Student: The target is a DUF2508 family protein from Clostridium: MDRKKVIEMICDYNKYDEEQKQIINYLEEARVEWENARICFQFVSDPKLIDLVIYKEDEAKAKYVYFLSLAKEKGIKLDATLMVE

The starting design is a 90-residue minibinder: MDEEDEEEIDIEEYFIAIMDFSSRTWRLVRRFILGSKDPASVSKLRIKHNKLYDKIVKGIVSLSSLKEIQKKLRKAKSIEEAIEVVDELL

Computed backbone of the complex, before any changes:
């Protein structure tokens, strides 16, 4: 199910303005991309696909780092509930 | 961390360190997956490595333990040795 909708129900997501909401969504997307790459590694056997999955994991990390730095620059206080899983 | 003092790390920075370690460790494990002719051992290594990451994300296994595993995986000569290395933390 759509994790973004669960986050909206659990934490007071509406307290953020639209720019802040967009940054939070990108952070969550990057985290999900990382988890998906980790899961995909369980099933890929082709050497090129294994390398692709590892690069996707690295890409997700880079996205997370970038959007986290942007969130801190914008003064966004991230609730612990956004980091649950 | 088996370093001098464990500093309190921002949980987001801790997660970034886990992500960075993960990709480096998968590169080491890749050798054994591609080099082994035993599907059962390959399946076992994949499952155990994923279980290890589940423990790491939950904070049960420390980052210093991950560095130690990485060193041991570099030295492992067979998939059986790689499985034992991962098993040490499970």
């Amino acid at each position: 199910m759509d994790r973004k909708k669960v986050i909206e129900m659990i934490c007071d997501y509406n307290k953020y303005d639209e720019e802040q909401k967009q940054i939070i969504n990108y952070l969550e997307e990057a985290r999900v991309e990382w988890e998906n790459a980790r899961i995909c590694f369980q099933f890929v056997s082709d050497p090129k696909l294994i390398d692709l999955v590892i690069y996707k994991e690295d890409e997700a990390k880079a996205k997370y780092v970038y959007f986290l730095s942007l969130a801190k620059e914008k003064g966004i206080k991230l609730d612990a509930t956004l980091m649950v899983e | 961390m088996d370093e001098e003092d464990e500093e309190e790390i921002d949980i987001e920075e801790y997660f970034i360190a886990i992500m960075d370690f993960s990709s480096r460790t998968w590169r080491l494990v890749r050798r054994f997956i591609l080099g082994s002719k035993d599907p059962a051992s390959v399946s076992k290594l994949r499952i155990k490595h994923n279980k290890l990451y589940d423990k790491i994300v939950k904070g049960i296994v420390s980052l210093s333990s991950l560095k130690e595993i990485q060193k041991k995986l570099r030295k492992a000569k067979s998939i059986e040795e790689a499985i034992e290395v991962v098993d040490e933390l499970l």

What does the site look like?

Tutor: It is mostly helical. The target offers hydrophobic side chains, including W34, F41, I54, Y64 and L68, among charged ones such as R38, D51, E57, D58 and K61. All structures and binding changes here are computed predictions, not observations.

Student: The starting design has no reliable pose, so its Y53 has no known partners. Is Y53I, in helix 3, predicted to impair binding?

Tutor: No, predicted binding improves greatly, and this becomes the working design. I53 rests against the target's W34 and R38. A smaller hydrophobic side chain probably fits where tyrosine's ring cannot.

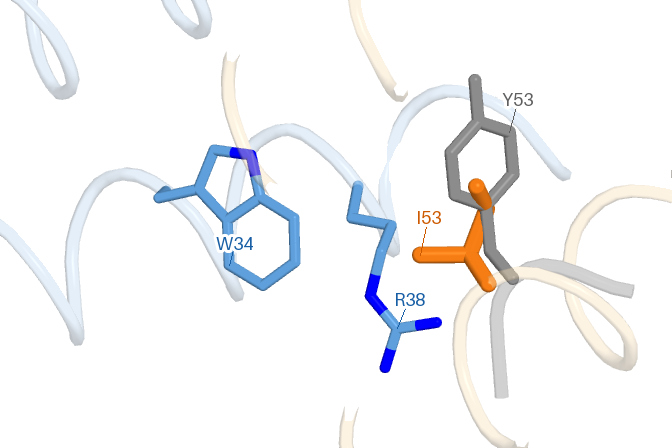
Y53I beside target W34 and R38, with the old side chain gray, the new one orange and target residues blue. These views use one predicted model apiece and draw its polar contacts as dashes; the text follows the consensus of the predictions, so the two can differ.

Student: In helix 2, E13 grazes target L68, while S22 touches target W34 and hydrogen-bonds to E57. Should I expect better or worse binding from E13K with S22L?

Tutor: Worse; predicted binding drops. K13 has no steady partner, and L22 keeps W34 but loses the hydrogen bond. Binder W26 gains contact with target E57, but binder S23 loses its backbone bond there and binder V57 leaves W34. Leucine may crowd the spot, though neither replacement is isolated.

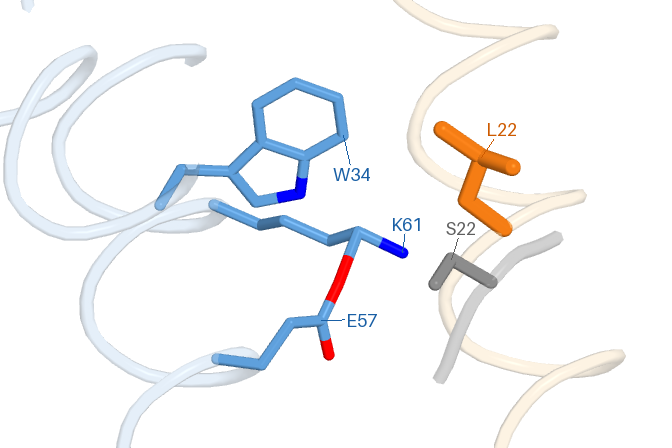
S22L with target W34, E57 and K61.

Student: Binder D54 forms a salt bridge with target R38. Would D54W strengthen the modelled grip?

Tutor: No, it weakens it severely, leaving no reliable pose. Tryptophan removes the complementary charge and adds bulk, and either could matter.

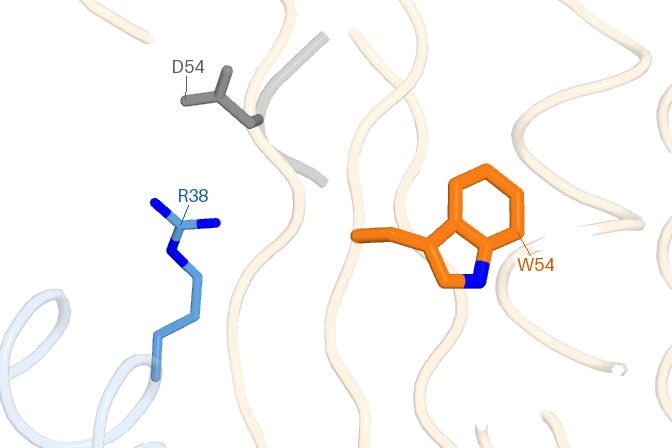
D54W laid onto the earlier design's pose, near target R38.

Student: I only have budget for improvements. Binder I16 contacts target Y64 and V65, and I53 contacts W34 and R38. Does I16G with I53T qualify?

Tutor: It doesn't; predicted binding falls sharply, and the binder's placement becomes uncertain. Both replacements remove hydrophobic surface, and glycine may also loosen the helix, but their effects can't be separated.

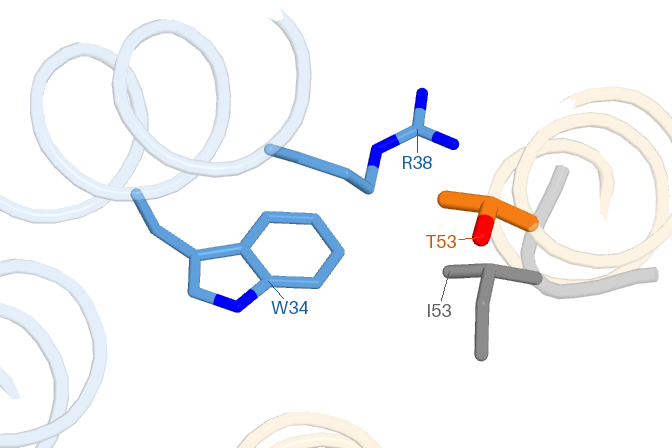
I53T laid onto the earlier design's pose, near target W34 and R38.

Student: Binder D20 makes a salt bridge to target K61. Does D20N leave predicted affinity intact?

Tutor: Yes, it is about the same, and the working design keeps D20. N20 hydrogen-bonds to K61, while binder S23 loses its backbone bond to target E57. A neutral polar partner apparently suffices for this lysine.

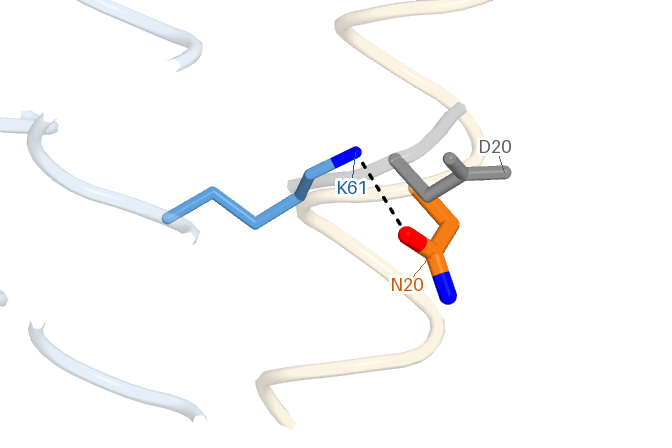
D20N with target K61.

Student: Binder M19 lies against target W34, K61 and Y64. Does M19Q impair binding in the prediction?

Tutor: Yes, heavily, and no dependable pose remains. Glutamine is similar in length, so its polar amide is the likely problem beside those aromatic rings.

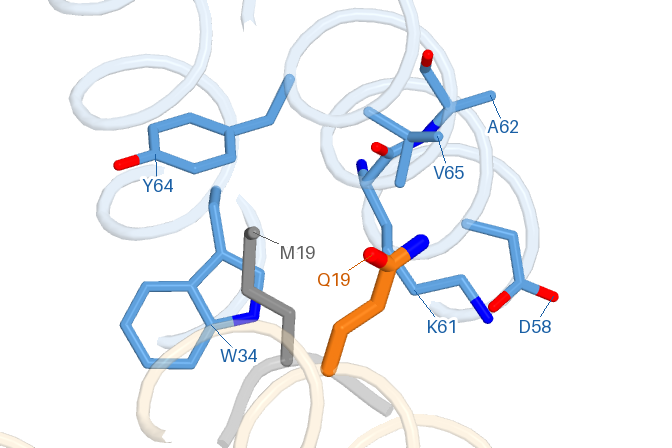
M19Q laid onto the earlier design's pose, with target residues including W34, K61 and Y64.

Student: I'm deciding whether to order M19K, at that same spot. Is it predicted to bind better or worse than the working design?

Tutor: Much worse, with no trustworthy placement. Lysine probably puts a charge into hydrophobic surroundings, close to the target's own positive K61.

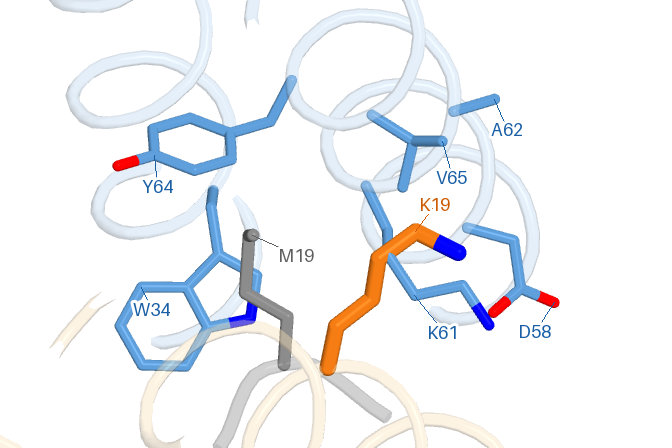
M19K laid onto the earlier design's pose, with target residues including W34, K61 and Y64.

Student: Binder F15 touches target R31 and Y64, and D20 pairs with K61. Would F15Y with D20I strengthen the computed grip?

Tutor: No, it weakens it greatly, and the pose is uncertain. Isoleucine cannot offer K61 a polar partner, and tyrosine's hydroxyl may be awkward to bury. Either or both could be responsible.

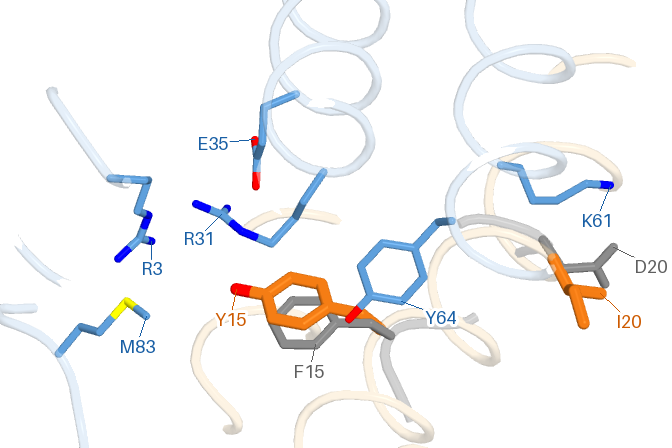
F15Y and D20I with target residues including R31, K61 and Y64.

Student: Back to binder M19, against target W34, K61 and Y64. Does M19R qualify for my budget?

Tutor: It doesn't; predicted binding goes far down, without a reliable pose. Glutamine, lysine and arginine all have polar ends, suggesting that this position needs hydrophobic character.

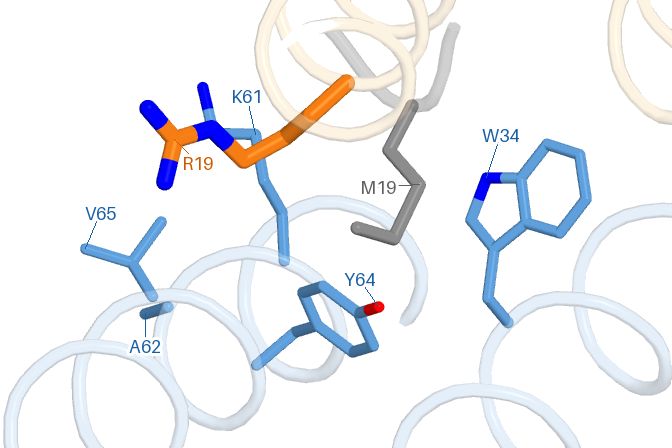
M19R laid onto the earlier design's pose, with target residues including W34, K61 and Y64.

Student: Binder R27 leans on target I54 and forms a salt bridge with D58. Does R27Y leave expected affinity intact?

Tutor: No, it drops steeply, and the binder has no clear placement. Tyrosine could offer packing, but presumably cannot make up for the lost charge pair.

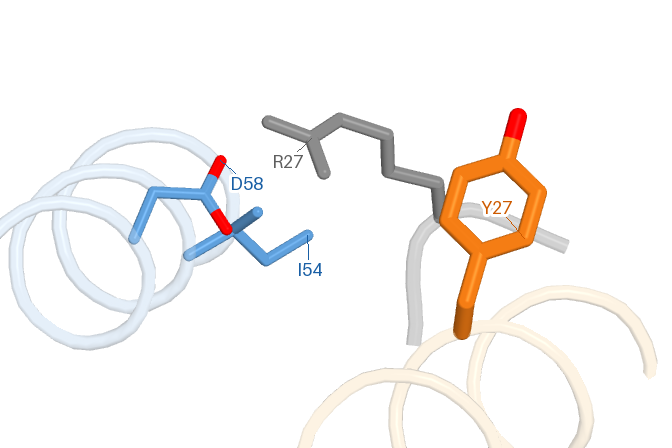
R27Y with target I54 and D58.

Student: Binder S22 touches target W34 and hydrogen-bonds to E57. In helix 3, N50 hydrogen-bonds to target R38 and touches Q42. Does S22T with N50Q impair predicted binding?

Tutor: No, it improves it, and both enter the working design. T22 sits against W34 and E57, while Q50 keeps Q42 but loses the R38 bonds. Binder I16 reaches target L68. Binder S23 trades its bond to target D58 and its backbone bond to E57 for hydrogen bonds to E57 and K61, and binder R27 leaves target I54. Threonine's extra methyl may improve the fit, but the credit could belong to either replacement.

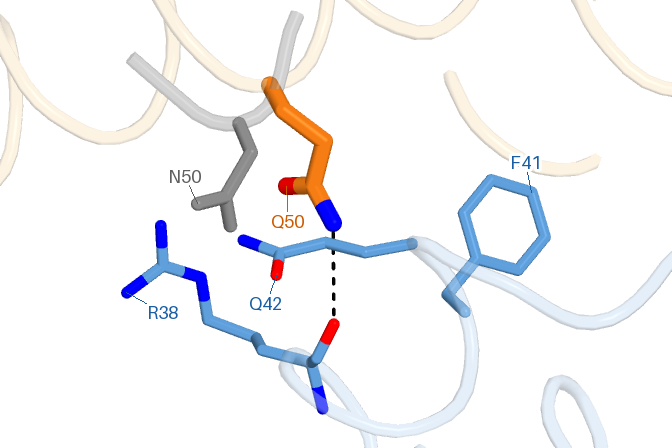
N50Q with target R38, F41 and Q42.

Student: Binder R30 has a salt bridge to target D51. If I order R30Y, should I expect better or worse binding?

Tutor: Far worse in the prediction, with no convincing pose. As with R27Y, an acidic target residue loses its positive partner, which probably explains the drop.

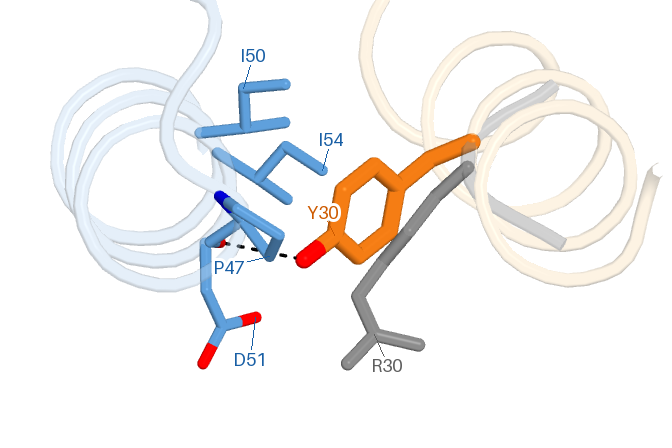
R30Y with target P47, I50, D51 and I54.

Student: Binder F15 now contacts target R31, W34 and Y64. Would F15L strengthen the modelled grip?

Tutor: No, it weakens it greatly. L15 keeps Y64 and reaches target M83, but loses R31 and W34. Binder S23 switches from target K61 to D58, and binder W26 leaves target E57. The broad aromatic ring seems to span this patch better than leucine.

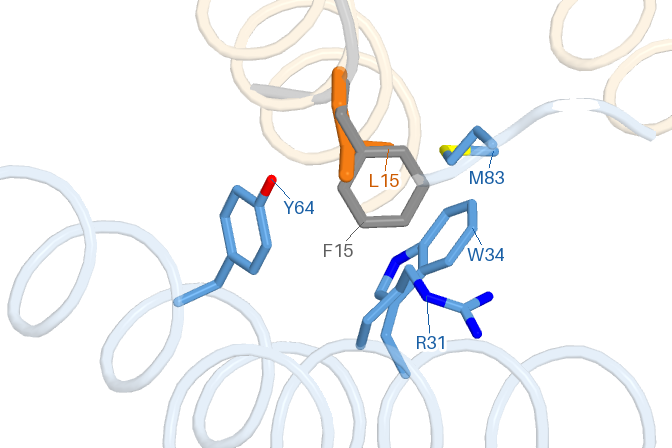
F15L with target R31, W34, Y64 and M83.

Student: Binder E12, early in helix 2, rests on target L68. Does E12G qualify as an improvement?

Tutor: It qualifies; predicted binding goes up, and the working design takes it. G12 only brushes target Y64 and L68, so the contacts don't explain the gain. Removing a charge beside a hydrophobic patch might help.

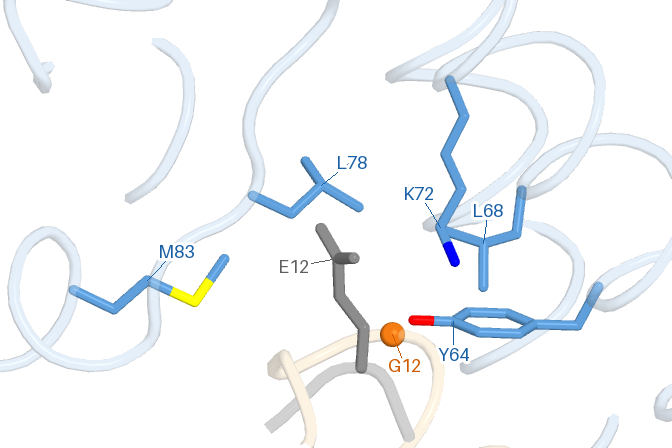
E12G with target Y64, L68, K72, L78 and M83.

Student: Binder P39, in helix 3, makes no lasting contact with the target. Does P39L leave computed affinity intact?

Tutor: Yes, it is about the same, and the working design keeps proline. L39 finds no partner either, probably because it lies away from the interface.

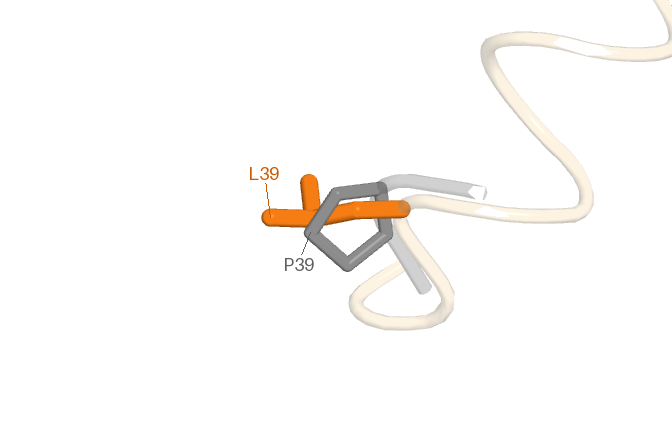
P39L, with no target residue close enough to draw.

Student: Binder I18 touches target W34. Binder R46 hydrogen-bonds to the backbone of target F41 and V44, and meets Q42 through packing and a backbone bond. Does I18L with R46K impair predicted binding?

Tutor: Yes, severely. L18 still touches W34. K46 keeps the V44 bond but only packs against F41 and Q42. Binder S23 trades target E57 and K61 for D58, and binder Q50 loses a backbone bond to target R38 that the working design has by now. Lysine probably cannot reproduce arginine's hydrogen bonding, though leucine's shape may also contribute.

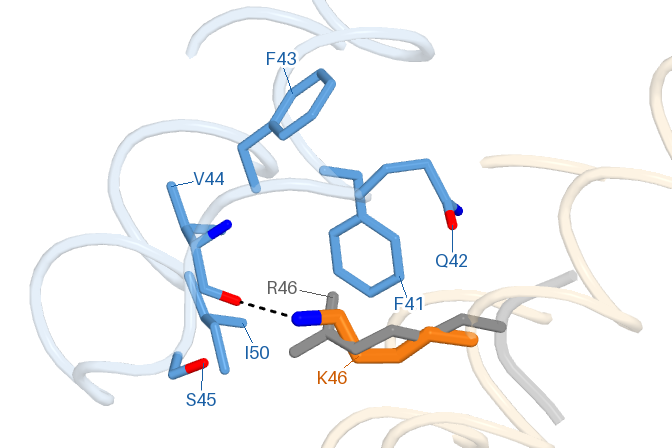
R46K with target residues including F41, Q42 and V44.

Student: Which design comes out best overall?

Tutor: The one carrying E12G, S22T, N50Q and Y53I. It has a confidently modelled interface and is predicted to bind far better than the start: MDEEDEEEIDIGEYFIAIMDFTSRTWRLVRRFILGSKDPASVSKLRIKHQKLIDKIVKGIVSLSSLKEIQKKLRKAKSIEEAIEVVDELL

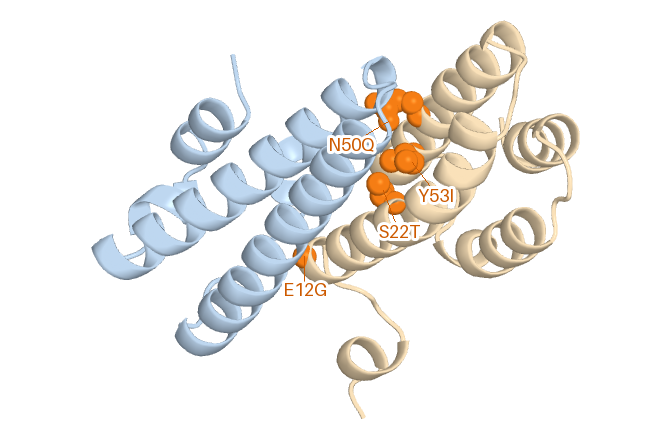
The final complex, with the target pale blue, the binder pale orange and side chains that differ from the start as orange spheres.

Student: So what does this target want from a binder?

Tutor: The predictions favor a hydrophobic core on helix 2, with aromatic F15 and nonpolar M19 against target W34 and Y64, flanked by binder I16, I18 and a compact T22. Binder W26 lies across target A37, F41, I54 and their neighbors, though no variant tests it. On helix 3, they favor isoleucine over tyrosine at 53.

Around that core, they favor matched polar partners: binder R27 and R30 for target D58 and D51, binder D54 for target R38, and aspartate or asparagine at 20 for target K61. Binder R46 probably helps by bonding to the target's backbone, and glycine does better than glutamate at binder position 12.

They argue against polar or charged side chains at 19, leucine at 15, and aromatic replacements for the salt bridges at 27, 30 and 54.